The target is an ABC-type transport auxiliary lipoprotein component domain-containing protein from Acetobacteraceae, or possibly one domain of it.

Target sequence: MTHRRSLLLAPLALAACSVLPDRPYLETQRFPLEPRRIGAPRTGRGRRTLLLRTLRAGAGMETRNLRIIRPDGTESLDFYAEWAAPPAEAAEQSLRRWLIDSHLFAAILSPGSRVTPDFVMEGEITALAAMQGQGVGRAELTLLLVDERNGSRLVGQLVTDGTAPLASGTAPPTAEQAAAAMSAALGNALASLEQALARYA

The site consists mainly of a target strand (Val155 to Thr163) and a helix face (Asn188 to Tyr200). The binder, a 78-residue minibinder, sets its second strand alongside the target strand and its third against the helix.

Starting binder: MVIDLDLTGLSDDEARAAIREAARDAGFDLDPEPNGSSRLPDGDVDILIFYAYDPASGSTLVVFWDRRAARARIVVER

This is the structural model for those sequences.
Amino acid sequence: MTHRRSLLLAPLALAACSVLPDRPYLETQRFPLEPRRIGAPRTGRGRRTLLLRTLRAGAGMETRNLRIIRPDGTESLDFYAEWAAPPAEAAEQSLRRWLIDSHLFAAILSPGSRVTPDFVMEGEITALAAMQGQGVGRAELTLLLVDERNGSRLVGQLVTDGTAPLASGTAPPTAEQAAAAMSAALGNALASLEQALARYA
Amino acid sequence: MVIDLDLTGLSDDEARAAIREAARDAGFDLDPEPNGSSRLPDGDVDILIFYAYDPASGSTLVVFWDRRAARARIVVER
């Protein structure tokens, strides 16, 4: 579980200098949104291609700040803890990596590819927050899947949701606990999405 | 380790019980709430994910339940 060793940051290393950096500009924490995929890749790589278009940020999802929803339903933004990239961008890259690693499709194409895809997926991240009252991190994607074989046909709108426990339970989480739970929640959402896409691969 | 379950003909409650029993036989107690879901509004796709972790062994279990196909796959990793 734990693993933190690079505590080599000596807290008092520069006491002899008059430089005591202000905490905000030296202590802003940036977290990767990189859920770990569990399971072996598909034994036979799928035969169809998927174009993953740029994901949009849903309402309130444009900020990098970690979002914590208090038990009374009010939102707290942690101004000293951020995602390393905007949430929609980070979620898109995580989804792309996840599908590549799964071997579900023959290829995951990017916008601007000259290859005609079999399927196109687009949409938005609509939730990424630590839900303190429920003791979970939560992630939600709302996606459209389009079949491009023989024209363009809307397959449907996939609603994809994930949760993962906060280590703090219903107590206020630290930024690290919140980020870990939200990342794991996205992983659970992506695991379900992979299964949902299997019939189109 | 992979376990495949055929849930054809079972009610939702019976399917949940079969999944819980298979997870318990593998050494894991599942929470009643799923950890992930993906669905189409018309119900043609309805996937649930359950996740469990055994701190004593460090092992994980993931259940992939395709409710429409009446099948579940349980993946245990050590």

All structures here are computer models, and every effect on binding is predicted from them rather than measured. Each trial mutates the working design, the best binder so far, and is compared with it.

## Trial 1: p.Val45Phe

Binder Val45, in the third strand, rests on target Ala196 and Arg199. With phenylalanine, predicted binding is much weaker. The ring keeps both contacts and reaches target Leu158 and Tyr200, but its bulk may be hard to accommodate.

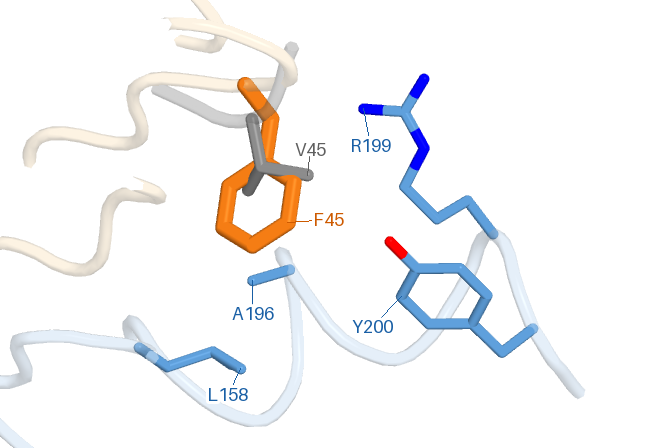
p.Val45Phe with target Leu158, Ala196, Arg199 and Tyr200, showing the old side chain in gray, the new in orange and target residues in blue. The close-ups each come from a single predicted structure, whose polar contacts are dashed; the text goes by what most predictions agree on, which may be fewer bonds.

## Trial 2: p.Ser38Ala

In the second strand, binder Ser38 hydrogen-bonds to target Thr160, Ser192 and the Leu193 backbone. Alanine is predicted to weaken binding. It touches Thr160 and Ser192 but has no hydroxyl for those bonds, a likely cost here. Binder Ile47 also loses contact with target Ser192.

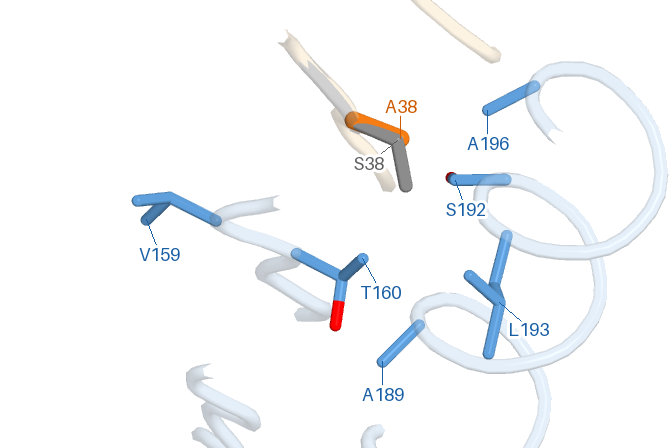
p.Ser38Ala with target Thr160, Ser192, Leu193 and their neighbors.

## Trial 3: p.Gly36His

Binder Gly36, in the second strand, just grazes target Asp161, Gly162, Asn188 and Ser192. Histidine is expected to hurt greatly. The variant cannot be placed reliably on the target, perhaps because a ring does not fit where the strands meet.

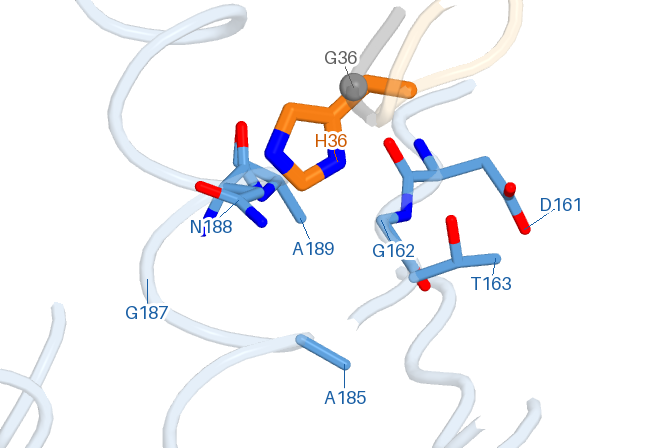
p.Gly36His overlaid on the working design's pose, near target Asp161, Gly162 and Asn188.

## Trial 4: p.Ile47Leu

Binder Ile47 extends from the third strand to target Ser192, Gln195 and Ala196. The leucine variant is predicted to bind far more weakly. Its position on the target is uncertain. The two residues are isomers, so side-chain shape probably matters.

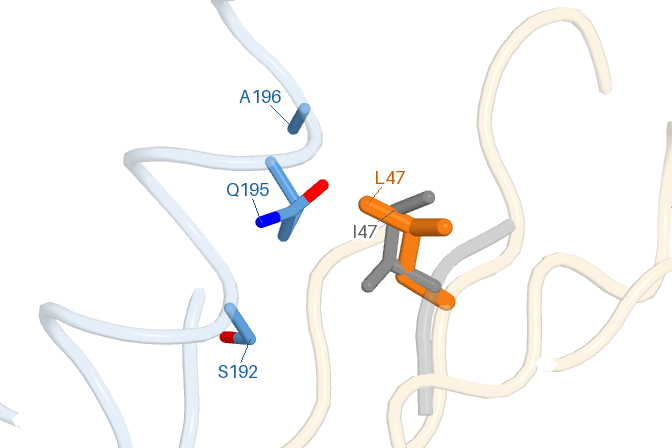
p.Ile47Leu with target Ser192, Gln195 and Ala196.

## Trial 5: p.Arg39Glu

Binder Arg39, in the second strand, pairs with target Val159 through backbone hydrogen bonding. Glutamate is predicted to weaken binding sharply. The pairing survives, so the contacts offer no explanation, although a negative charge may be unwelcome near a target strand carrying Asp161.

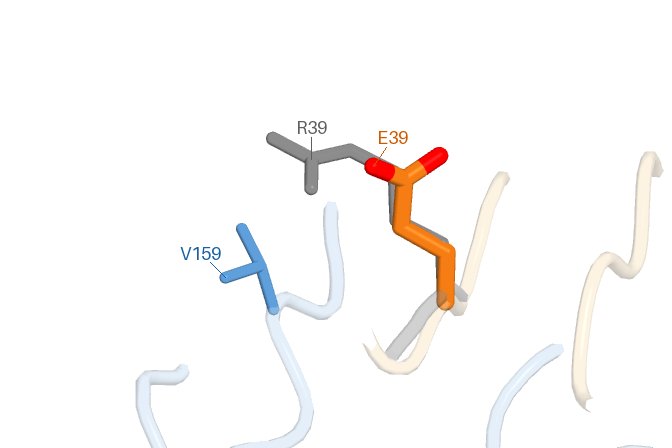
p.Arg39Glu beside target Val159.

## Trial 6: p.Ser37Asn

The backbone of binder Ser37 hydrogen-bonds to the target Asp161 backbone and to target Ser192. With asparagine, predicted binding is much weaker. These bonds persist, leaving the cause unclear.

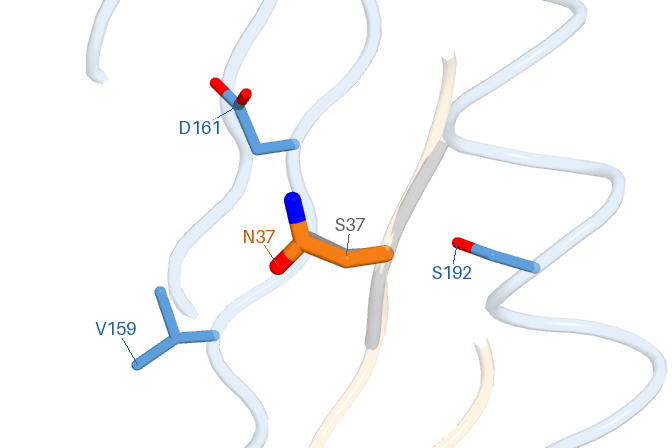
p.Ser37Asn with target Val159, Asp161 and Ser192.

## Trial 7: p.Arg39Tyr

Tyrosine replaces binder Arg39, the backbone partner of target Val159. The variant is predicted to bind more weakly, though the loss is smaller than with glutamate. The pairing again remains, and the ring adds no contact that would account for the result.

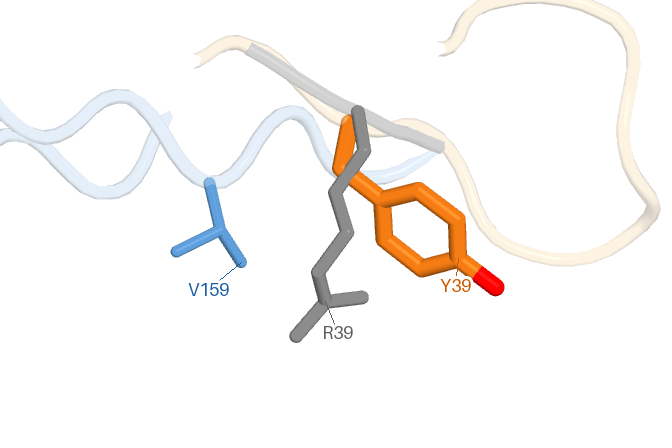
p.Arg39Tyr beside target Val159.

## Trial 8: p.Asn35Ile

Binder Asn35, in the second strand, pairs with the target Thr163 backbone and leans on target Asn188. Isoleucine is predicted to strengthen binding, and it enters the working design. The contacts at this position stay the same, so the gain may reflect the preference of β-branched residues for strands. Nearby, binder Ser38 now presses on target Thr160 and gives up its hydrogen bonds to target Ser192 and Leu193.

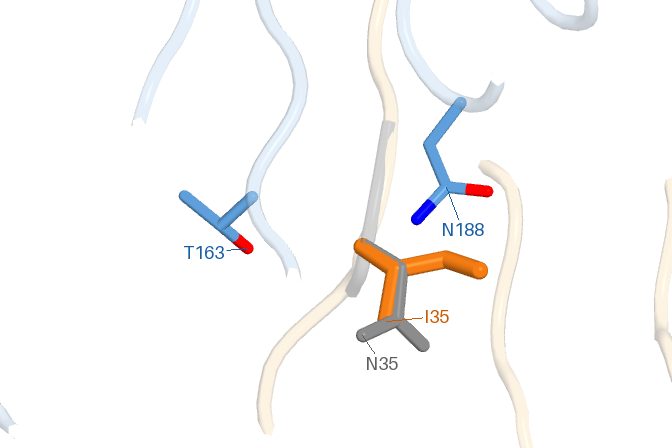
p.Asn35Ile with target Thr163 and Asn188.

## Trial 9: p.Ile47Leu

With Ile35 in place, leucine again replaces binder Ile47, which lies against target Ser192, Gln195 and Ala196. Predicted binding is far weaker. Leucine touches only Gln195, suggesting that its branching fits the helix poorly. Binder Ser38 recovers hydrogen bonds to target Ser192 and Leu193, which apparently cannot compensate.

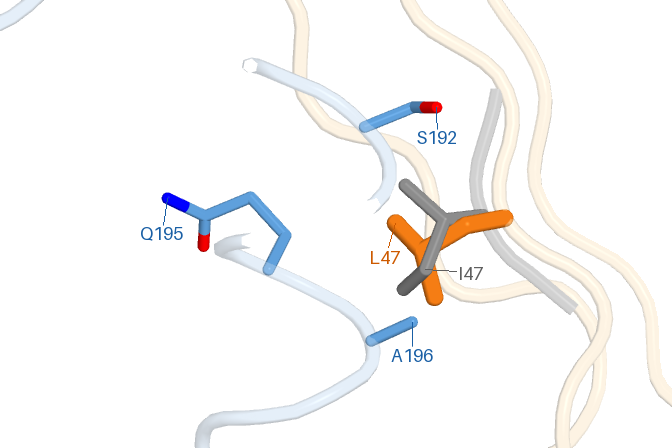
p.Ile47Leu with target Ser192, Gln195 and Ala196.

## Trial 10: p.Pro41Asn

Binder Pro41, in the loop after the second strand, only brushes target Gln157. The asparagine variant is predicted to bind more tightly and becomes the working design. Its side chain hydrogen-bonds to the backbone of target Val155 and Gln157, it rests on Gly156, and its own backbone pairs with Gln157. Proline lacks both a backbone NH and a polar side chain, so asparagine probably helps by extending the bonding along the strand. Binder Leu40 also gains contact with target Tyr200, while binder Asp44 loses a backbone hydrogen bond to target Arg199.

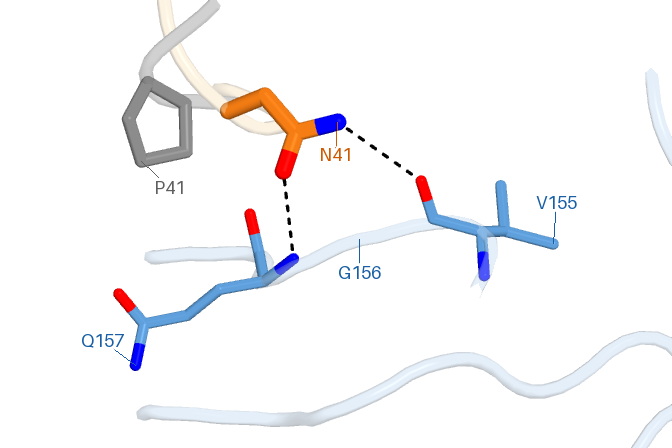
p.Pro41Asn with target Val155, Gly156 and Gln157.

## Trial 11: p.Gly36Asn

Asparagine replaces binder Gly36, which lightly touches target Asp161, Gly162, Asn188 and Ser192. The mutation is expected to hurt severely. No dependable pose emerges, suggesting that even a side chain smaller than histidine crowds this spot.

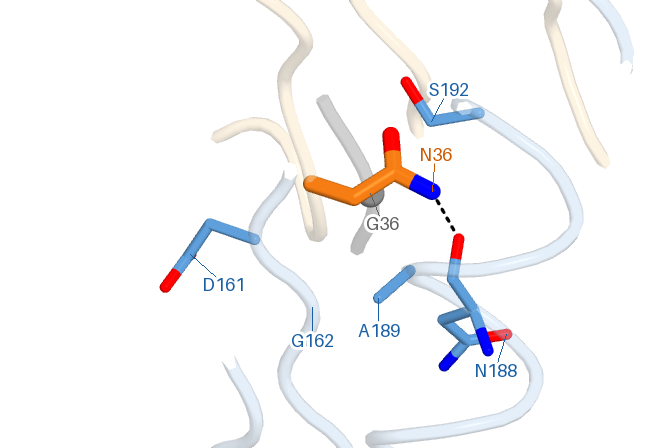
p.Gly36Asn among target Asp161, Gly162, Asn188, Ala189 and Ser192.

## Trial 12: p.Asp44Glu

Binder Asp44, in the third strand, now has only marginal contact with target Arg199. Glutamate leaves predicted binding about the same and is not kept. The longer acid forms no salt bridge with Arg199, so the position seems peripheral.

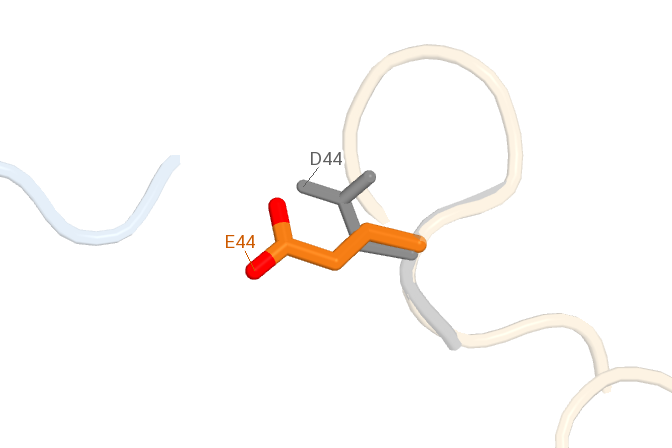
p.Asp44Glu, with no target residue close enough to be drawn.

## Trial 13: p.Ser38Ala

Binder Ser38 now hydrogen-bonds only to target Thr160, and sits against Thr160 and Ser192. With alanine, predicted binding is essentially unchanged, and serine stays. Alanine keeps the packing but loses the hydrogen bond, and binder Ile47 again leaves target Ser192. The hydroxyl probably matters less than in trial 2 because its other bonds are already gone.

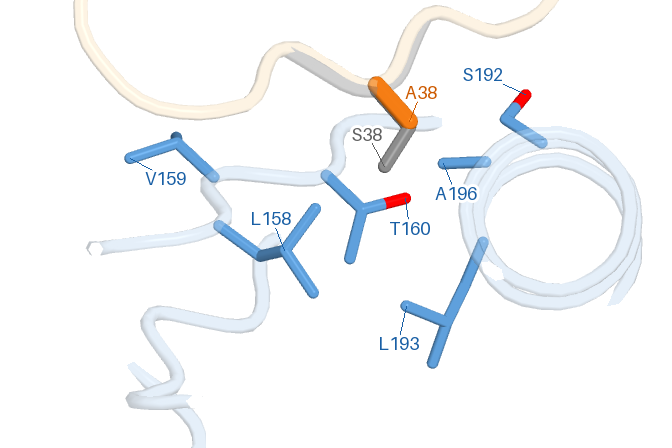
p.Ser38Ala with target Thr160, Ser192 and surrounding residues.

## Trial 14: p.Ser37His

Binder Ser37 still bonds through its backbone to target Asp161 and Ser192. Histidine is expected neither to help nor to hurt, and is not adopted. The bonds remain, and the binder Ser38 backbone gains one to target Ser192. Size alone is thus unlikely to explain the asparagine result, although the working design has changed since then.

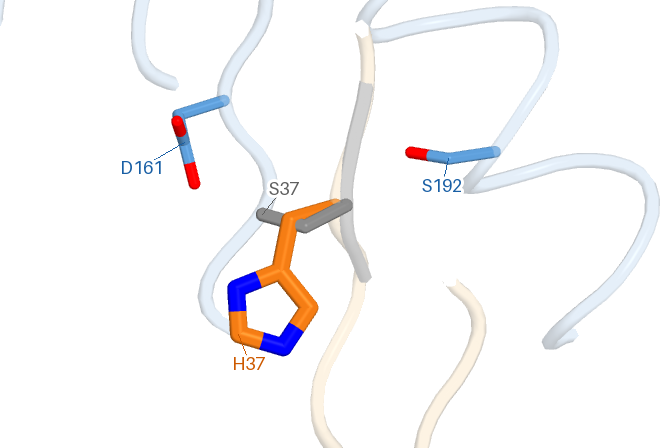
p.Ser37His with target Asp161 and Ser192.

## Trial 15: p.Ile49Val

Binder Ile49, in the third strand, covers target Ala191 and Ser192. The valine variant is predicted to bind about as tightly, and isoleucine is retained. Valine touches only Ser192, and binder Leu40 loses contact with target Gln157. The reach to Ala191 appears dispensable.

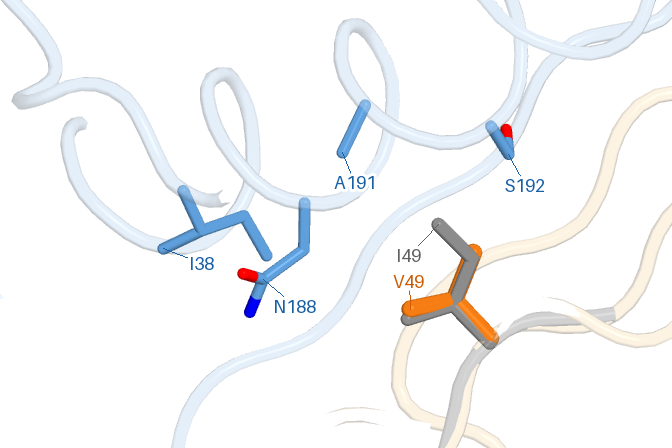
p.Ile49Val with target Ile38, Asn188, Ala191 and Ser192.

## Trial 16: p.Arg39Met

Methionine replaces binder Arg39, still paired with the target Val159 backbone. Predicted binding is much the same, so arginine stays. The pairing holds, while binder Leu40 loses contact with target Gln157. Positive charge seems unnecessary in this design. A long, flexible, non-acidic side chain may suffice, though glutamate and tyrosine were tried on an earlier one.

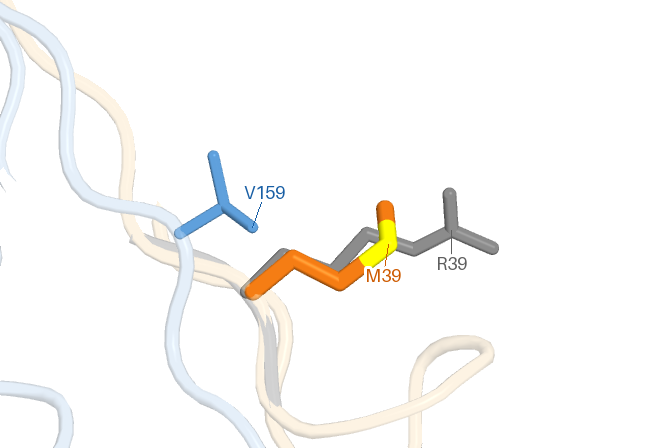
p.Arg39Met beside target Val159.

## Trial 17: p.Ile47Ala

Alanine replaces binder Ile47 against target Ser192, Gln195 and Ala196. This is predicted to weaken binding greatly. Alanine still touches those residues, but binder Val45 loses target Ala196 and Arg199, and binder Leu40 loses target Tyr200. Binder Arg68 also comes against the like-charged target Arg199. Together with the leucine results, this suggests that isoleucine's size and shape seat the sheet on the helix.

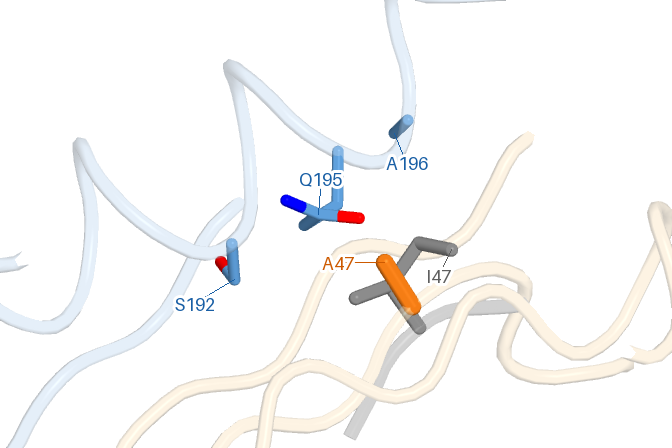
p.Ile47Ala with target Ser192, Gln195 and Ala196.

## Trial 18: p.Gly36Tyr

Tyrosine replaces binder Gly36, which skims target Asp161, Gly162, Asn188 and Ser192. Predicted binding is much weaker. As with histidine and asparagine, the modelled placement is unreliable, probably for lack of room.

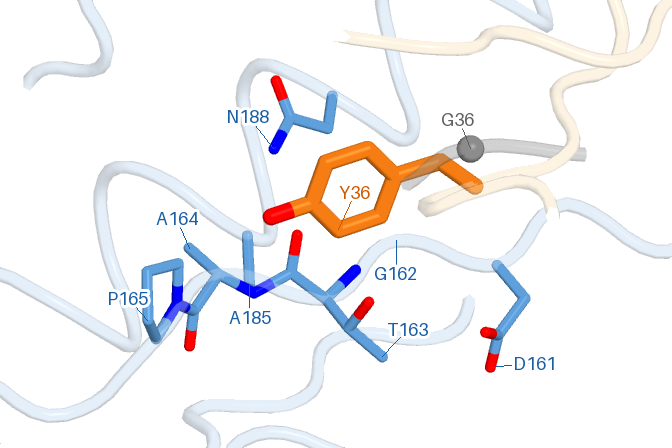
p.Gly36Tyr overlaid on the working design's pose, near target Asp161 to Pro165, Ala185 and Asn188.

## Final design and target preferences

The best design carries p.Asn35Ile and p.Pro41Asn. It is predicted to bind much more tightly than the starting binder, and its interface is modelled with confidence.

Final binder: MVIDLDLTGLSDDEARAAIREAARDAGFDLDPEPIGSSRLNDGDVDILIFYAYDPASGSTLVVFWDRRAARARIVVER

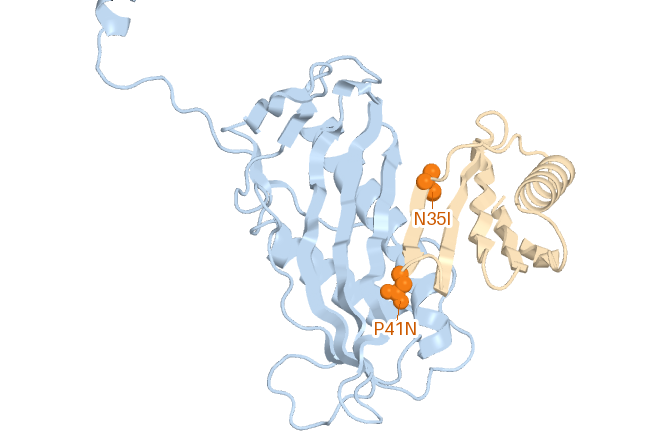
The whole final complex, with the target in pale blue, the binder in pale orange and the side chains changed from the start as orange spheres.

The predictions favor a binder strand whose residues 35, 37, 39 and 41 pair with the backbone of target Thr163, Asp161, Val159 and Gln157. They prefer strand-forming isoleucine at binder position 35, and at 41 an asparagine that can bond to the target backbone. Between these, they favor glycine at 36 and tolerate serine or histidine at 37 and arginine or methionine at 39. Serine is the safer choice at 38, since alanine is neutral only in the later design.

Against the target helix, the predictions favor aliphatic binder side chains of matching shape: valine at 45, isoleucine at 47, and isoleucine or valine at 49. Binder Leu40 and Phe64 add packing but are untested.

They argue against adding a side chain at binder position 36, and against asparagine at 37, glutamate or tyrosine at 39, phenylalanine at 45, and leucine or alanine at 47. As phenylalanine shows, touching more of this target need not strengthen predicted binding.